The target is L-ectoine synthase from Bordetella avium.

Target sequence: MIVRNVKDVIGTPDEVRTDTWVSRRVLLKKDKMGFSFHETTIFPGTRTHIHYKNHLEAVWCIEGDGSIETIADGKRYDLGPGVVYALNEHDEHWLCGGKEPLRVICVFNPPLTGQEVHDADGVYALPQAETA

Starting nanobody sequence: QWQLVESGGGLVQAGGSLRLSCTASGFTVSRNFVGWYRQTAGNEREWVAFIAFNGKRIYADSVKGRFTISRDNAKNTVYLQMNSLKPEDTAVYYCAALDLSEGSRFHWGQGTPVTVSS

Computed backbone of the complex, before any changes:
Amino acid sequence: MIVRNVKDVIGTPDEVRTDTWVSRRVLLKKDKMGFSFHETTIFPGTRTHIHYKNHLEAVWCIEGDGSIETIADGKRYDLGPGVVYALNEHDEHWLCGGKEPLRVICVFNPPLTGQEVHDADGVYALPQAETA
Amino acid sequence: QWQLVESGGGLVQAGGSLRLSCTASGFTVSRNFVGWYRQTAGNEREWVAFIAFNGKRIYADSVKGRFTISRDNAKNTVYLQMNSLKPEDTAVYYCAALDLSEGSRFHWGQGTPVTVSS
Repeated sequence: MIVRNVKDVIGTPDEVRTDTWVSRRVLLKKDKMGFSFHETTIFPGTRTHIHYKNHLEAVWCIEGDGSIETIADGKRYDLGPGVVYALNEHDEHWLCGGKEPLRVICVFNPPLTGQEVHDADGVYALPQAETA
Repeated sequence: QWQLVESGGGLVQAGGSLRLSCTASGFTVSRNFVGWYRQTAGNEREWVAFIAFNGKRIYADSVKGRFTISRDNAKNTVYLQMNSLKPEDTAVYYCAALDLSEGSRFHWGQGTPVTVSS
């Protein structure tokens, strides 16, 4: 049995920060759950280009506001508490922060190792080498 | 222990300028996301400008080209230079810093009122 508090992830290598979001990776591939489990905050006013080619992701929005825009068809969906979206076709999209920090719970299948990074608009993410 | 103190608000004529200051204590502005929000009576706060820890500056469309956010790391202070002010810019302006240790919530300053008369 694994019990973790997300507060214990803050300031450790399992917390990944970029200029548009922060991710706190509370369960990873090494935990052998078959998925990874993260708390992510999307910063207000930001836009992040995302294309998870090797993972499916489900996202549960729990606090704040934002939007998601799918690139394939240009549709836009408002995000807020209770909204769930799933990238079940590896959907390329923009994830946009709104007026308040958008706090979400993310599930990835297959799980992340903690070293995965995607480009934030012109900024390299910090390496996550210790989490493997 | 995080504190944010705004100053520089006041009454100004349309087309005029103001510079707001936000001095931080308990944390370093250059290592955090710090920005400005504003609130008009009867409305929710709206985001105005943001400066990321890497120096990237982001503006709401309504203020782009008129407002400039900057910081002085030696003074641990963030500024909002507001030019070409309009009556619709009348609001209470709040400095906000994203506290990543508390579920990624903002700490707020007390607010500084700005009134733009026509």

Nothing here is measured, as all structures and effects on binding are computed predictions.

In this model, F33M with K56R appears to leave the nanobody worse at binding the target, although this is not certain. In CDR1, methionine lies against target F43 as the phenylalanine does. In CDR2, where lysine only grazes target D19, arginine forms salt bridges with target D19 and E130. Binder L100 and F106, however, lose contact with target V22 and P44, respectively, which may offset the new charge pairs.

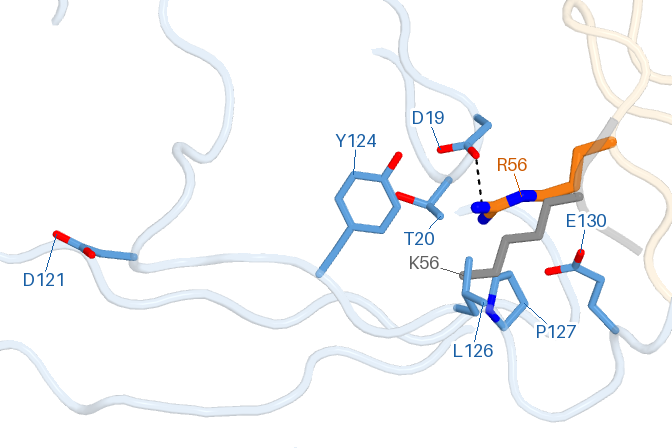
K56R near target D19, P127 and E130, with the old side chain in gray, the new one in orange and target residues in blue. Only one of the repeated predictions is pictured each time, with dashes for its possible hydrogen bonds; only those that persist from model to model count as bonds in the text.

Once K56Y is introduced into the starting design, the nanobody is predicted to become a far tighter binder. Tyrosine rests against target D19 and L126, and the backbones of binder F53 and N54 gain hydrogen bonds to that aspartate. The broad ring probably seats CDR2 against this target loop better than a flexible lysine can. This variant becomes the parent sequence.

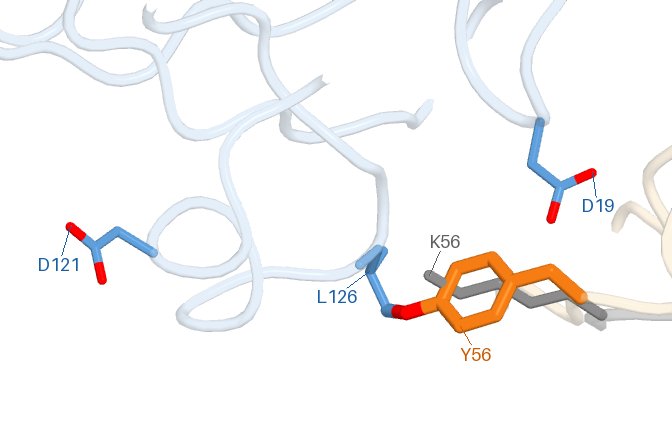
K56Y beside target D19, D121 and L126.

The variant combining F33K, L100K and S101Q is expected to be far less able to bind. In the parent, F33 and the CDR3 residue L100 both cover target F43, L100 also meets target R17 and V22, and S101 makes little contact. No reliable pose emerges, but two lysines would plausibly be costly to bury against this largely nonpolar patch.

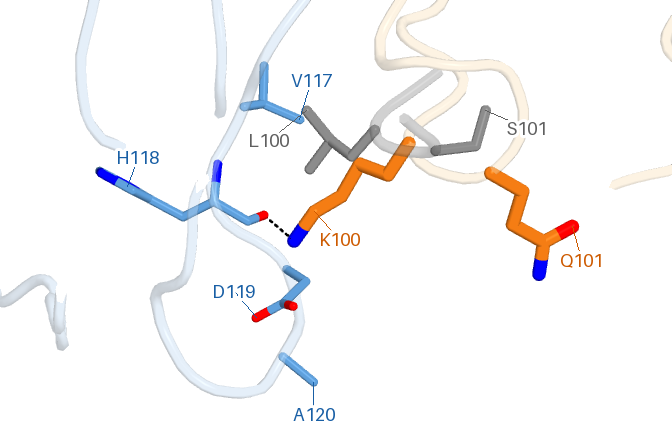
L100K and S101Q near target V117, H118, D119 and A120, with the old binder overlaid on the new pose.

Engineered into the parent sequence, R31E, F53W and Y56F greatly loosen predicted binding. In CDR1, E31 retains the backbone hydrogen bond to target R17. The pose shifts, however: binder positions 53 and 54 lose their backbone bonds to target D19, and F56 does not reach target L126. Disturbance of CDR2 is a likely cause, though no single substitution can be blamed.

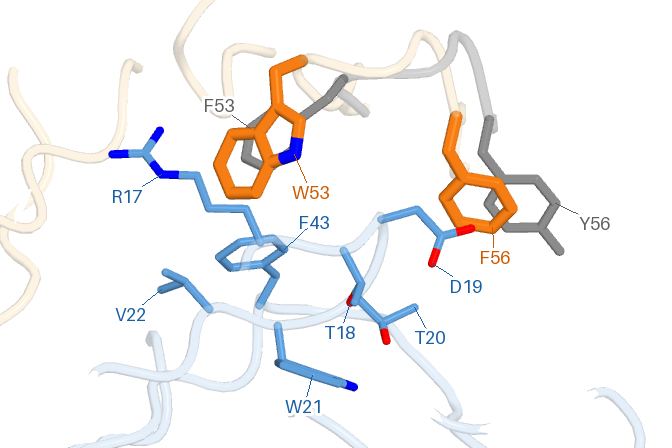
F53W and Y56F near target R17, T18, D19 and F43.

V34T with S101D appears, in the model, to leave the nanobody worse at binding. Neither residue at position 34 contacts the target steadily. D101 gains a salt bridge to target R17, but binder R31 and F53 lose their contacts with that arginine, suggesting that the new pairing displaces existing interactions.

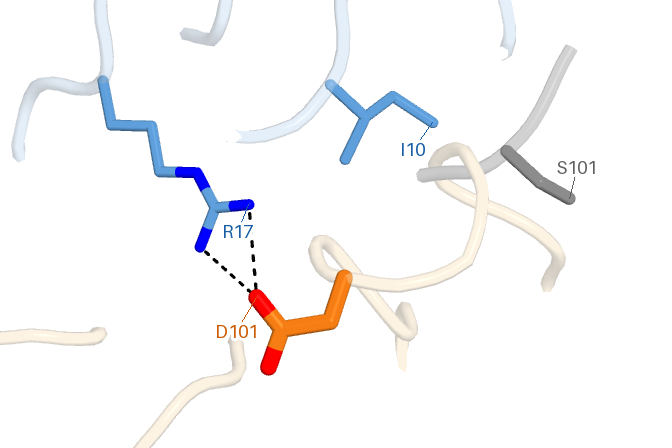
S101D near target I10 and R17, with the old binder overlaid on the new pose.

With N54H, the nanobody is predicted to become neither a tighter nor a weaker binder. Histidine keeps the packing and backbone bond to target D19 and adds a side-chain hydrogen bond. Binder R31 and F53 again disengage from target R17, perhaps cancelling the gain. The substitution is not retained.

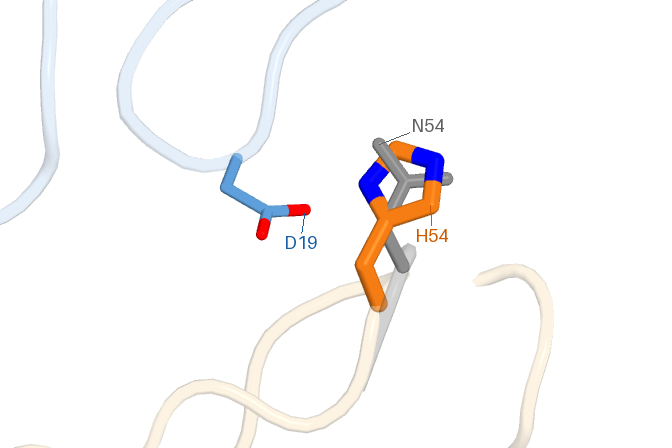
N54H beside target D19.

The F33Y and A52K variant is expected to be less able to bind. Y33 adds a hydrogen bond to the backbone of target P44, and K52, in CDR2, adds one to that of target Q128. Binder F53 and N54 lose their backbone bonds to target D19, possibly because lysine needs more room against this residue than alanine does.

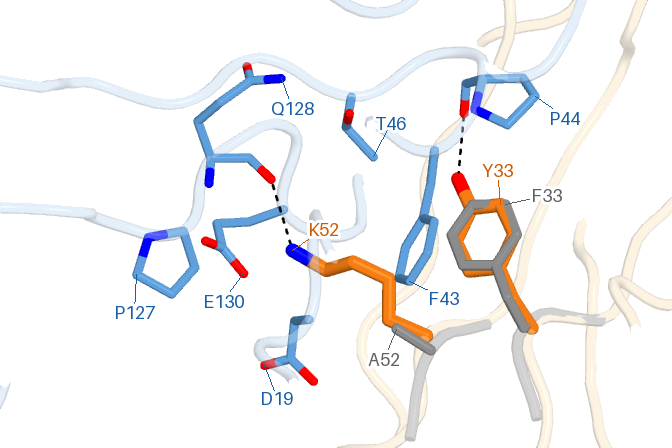
F33Y and A52K near target D19, F43, P44 and Q128.

Introduced together, S101D and E102D loosen modelled binding. D101 again pairs with target R17, while binder R31 loses its bond there. The salt bridge from binder position 102 to target K7 also disappears, presumably because aspartate has a shorter reach than glutamate.

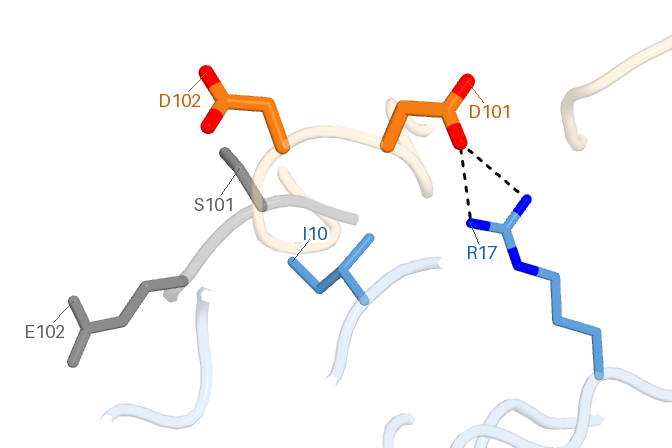
S101D and E102D near target I10 and R17, with the old binder overlaid on the new pose.

In this model, F53Y alone leaves the nanobody worse at binding. Phenylalanine contacts target R17, T18 and F43 while its backbone bonds to target D19. Tyrosine engages only R17 of these, gaining a hydrogen bond to its backbone. Accommodating the hydroxyl may displace CDR2, since binder N54 also loses its backbone bond to target D19.

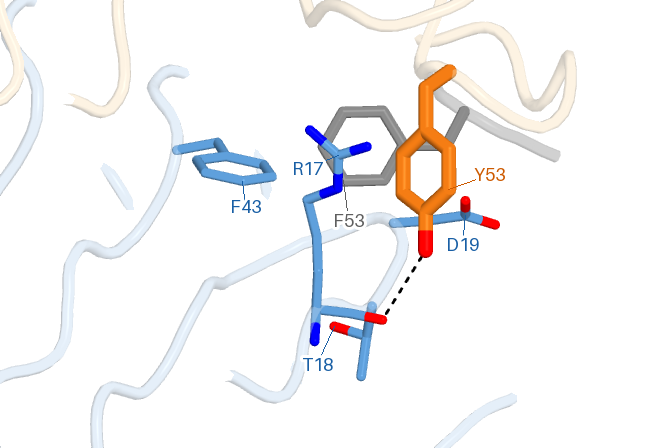
F53Y among target R17, T18, D19 and F43.

Once Y56W, L100D and E102Y are introduced, the nanobody becomes a far weaker binder in the prediction, with no dependable placement on the target. The original residues supply packing against target L126, cover for target V22 and F43, and the salt bridge to target K7, respectively. Aspartate seems especially unsuited to the leucine's nonpolar site, but its effect is not isolated.

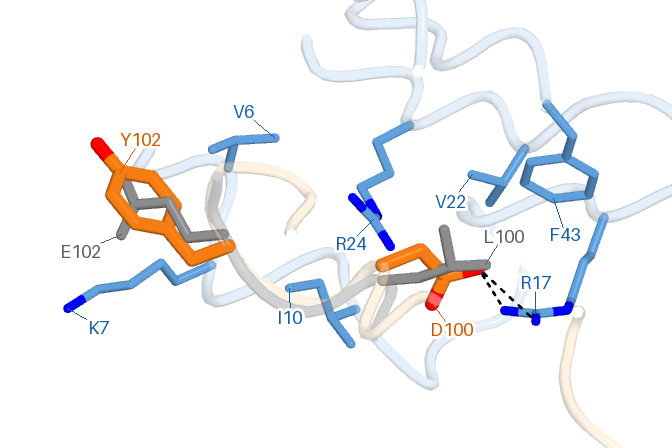
L100D and E102Y near target K7, V22, R24 and F43.

The Y56N and S101D variant is predicted to be less able to bind. N56 offers a hydrogen bond to target D19 in place of ring packing against target D19 and L126. D101 pairs with target R17 once more, while binder F53 loses its hold on target D19 and F43. The added polar contacts apparently do not repay these losses.

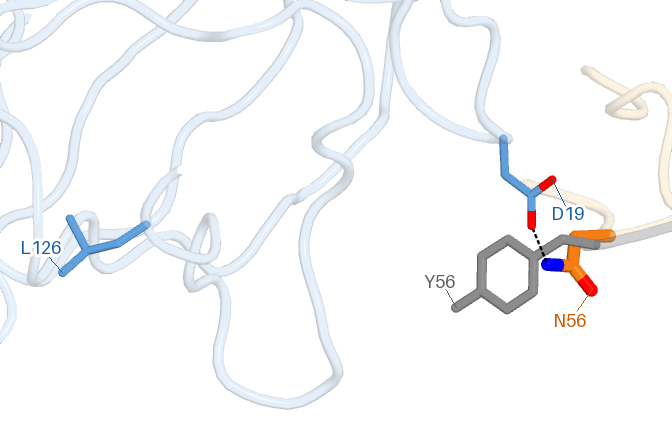
Y56N beside target D19 and L126.

Engineered into the parent sequence, Y56N, I58L and L100F sharply loosen computed binding. The parent's I58, in CDR2, lies against target G45 and T46, so all three substitutions alter packing residues. The pose is too uncertain to assign new contacts, but keeping positions 58 and 100 hydrophobic is evidently insufficient in this combination.

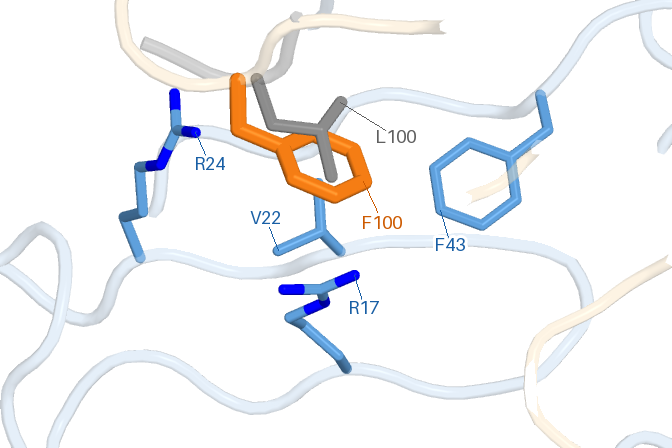
L100F near target R17, V22, R24 and F43.

In the model, F106Y appears to leave the nanobody far worse at binding. This CDR3 phenylalanine sits against target P44 and P101, and adding only a hydroxyl leaves no trustworthy pose. The two prolines may offer neither the space nor a hydrogen-bonding partner for it.

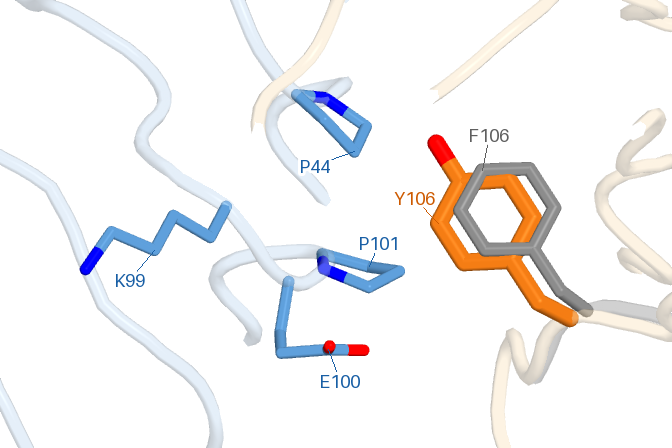
F106Y near target P44, K99, E100 and P101.

With N32D, N54S and Y56N in place, the nanobody is expected to become a weaker binder. Position 32 in CDR1, previously without steady contact, gains a salt bridge to target R17, and both S54 and N56 hydrogen-bond to target D19. The pose shifts and binder F53 leaves target R17 and T18, so polar gains again seem to come at the expense of existing packing.

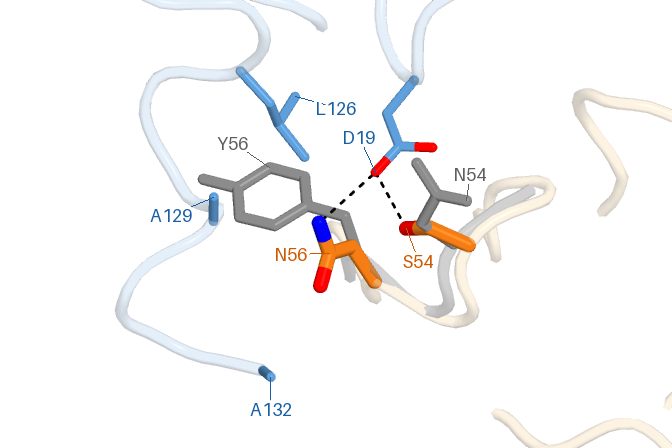
Y56N and N54S near target D19, L126 and A129.

The variant combining N54S, G103L and F106L is predicted to be better able to bind. S54 keeps the backbone bond to target D19 and adds one through its hydroxyl. In CDR3, L103 reaches target K7 where glycine has no steady contact, and L106 stays against target P101 while giving up target P44. The credit cannot be divided, and all three pass into the new parent sequence.

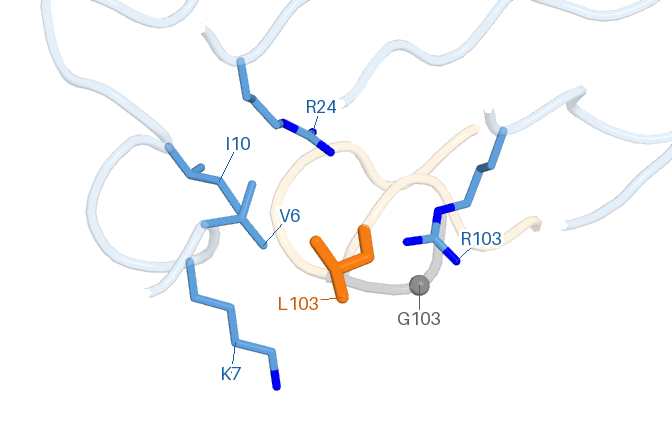
G103L near target V6, K7, I10 and R24.

Engineered into this parent, L103G and S104G tighten predicted binding. The leucine contact with target K7 and the serine hydrogen bond to target T41 are both lost, but the backbone of the restored G103 now bonds to that threonine. Adjacent glycines may let CDR3 bend closer to the target strand. This variant becomes the parent sequence.

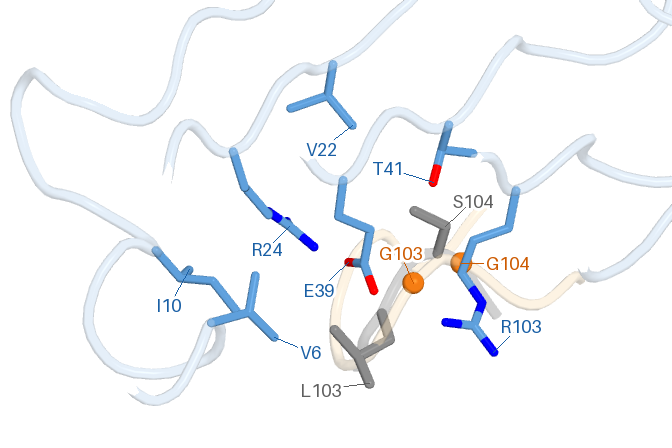
L103G and S104G near target R24, E39 and T41.

In this model, F53M with G103L appears to leave the nanobody worse at binding. Methionine stays against target R17 and T18 but lacks the contacts with target F43 and D19. Leucine exchanges the backbone bond to target T41 for packing against target V6, K7 and R103. Either substitution could contribute.

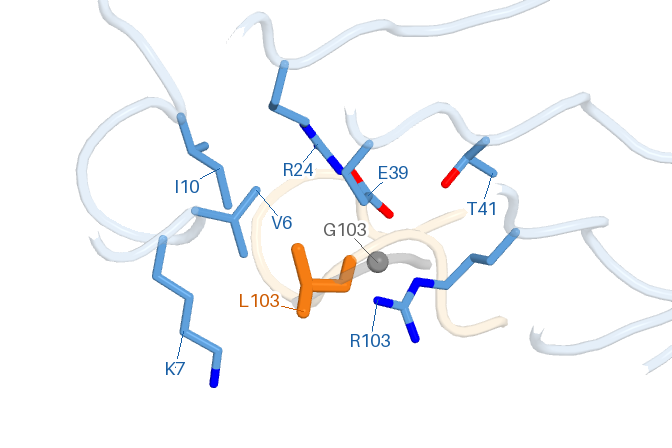
G103L near target V6, K7, T41 and R103.

Once R31Q and F53E are introduced, the nanobody is computed to bind about as tightly as before. Q31 loses the backbone bond to target R17, and E53 only brushes target R17 and D19. Binder Y37 and L106 gain packing against target K99 and P44, respectively, but the contacts do not really explain why losing the ring is tolerated. The parent sequence is kept.

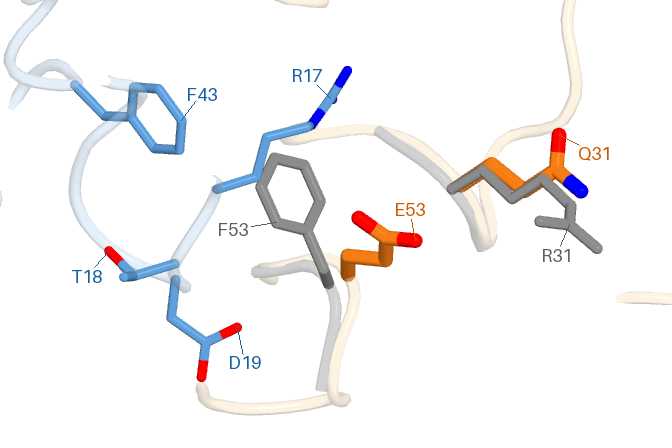
F53E and R31Q near target R17, T18, D19 and F43.

The G103L variant, with no other substitution, is expected to be less able to bind. Leucine reaches target V6 and R103 but forfeits the backbone bond to target T41. With glycine at binder position 104, that close backbone approach seems worth more than the added packing.

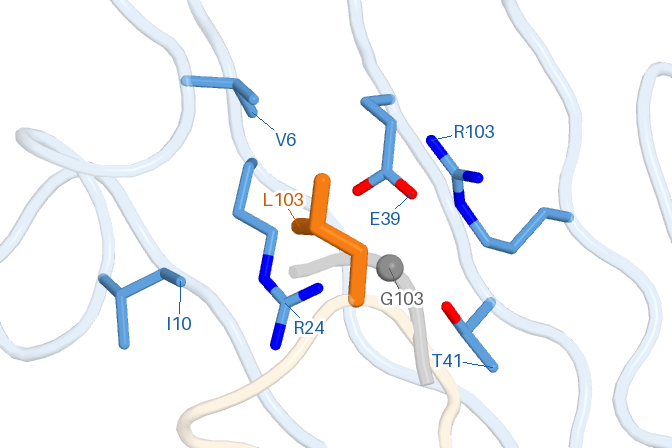
G103L near target V6, T41 and R103.

The best design overall carries N54S, K56Y, S104G and F106L. It is predicted to bind far better than the starting nanobody, and its interface is modelled with confidence.

Final sequence: QWQLVESGGGLVQAGGSLRLSCTASGFTVSRNFVGWYRQTAGNEREWVAFIAFSGYRIYADSVKGRFTISRDNAKNTVYLQMNSLKPEDTAVYYCAALDLSEGGRLHWGQGTPVTVSS

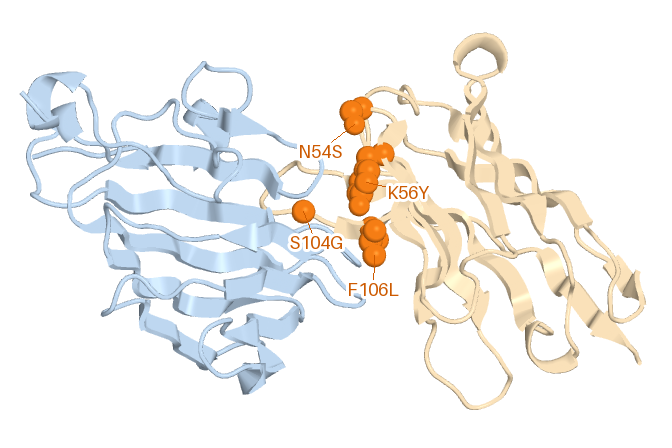
The final complex, with the target in pale blue, the binder in pale orange and the side chains that differ from the start as orange spheres.

The predictions favor a binder that covers target F43 and its neighbors with nonpolar side chains. Binder F33, F53, L98 and L100 surround that ring, L100 also contacts target V22 and bonds through its backbone to target R24, and L98 and L106 rest against target P101. In the framework, Y37 and E44 engage target K99 and W47 lies against target G45, although no variant tests these three.

At target D19, the predictions favor backbone hydrogen bonds from binder positions 53 and 54, with a small alanine at 52 and a polar residue such as serine at 54. Tyrosine at 56 gives the largest predicted gain, although it is not among the final model's steady contacts and its role may be partly indirect. Beside target T41, paired glycines at binder positions 103 and 104 are preferred.

The clearest substitutions to avoid are tyrosine at 53 or 106 and leucine at 103 next to G104, each of which lowers predicted binding by itself. Position 53 nevertheless accepts glutamate alongside R31Q. Replacing L100 or Y56, or introducing D101, fares poorly every time, though always in combination with other changes. Across these variants, a new salt bridge is no reason to expect tighter binding when established packing or backbone hydrogen bonds are lost with it.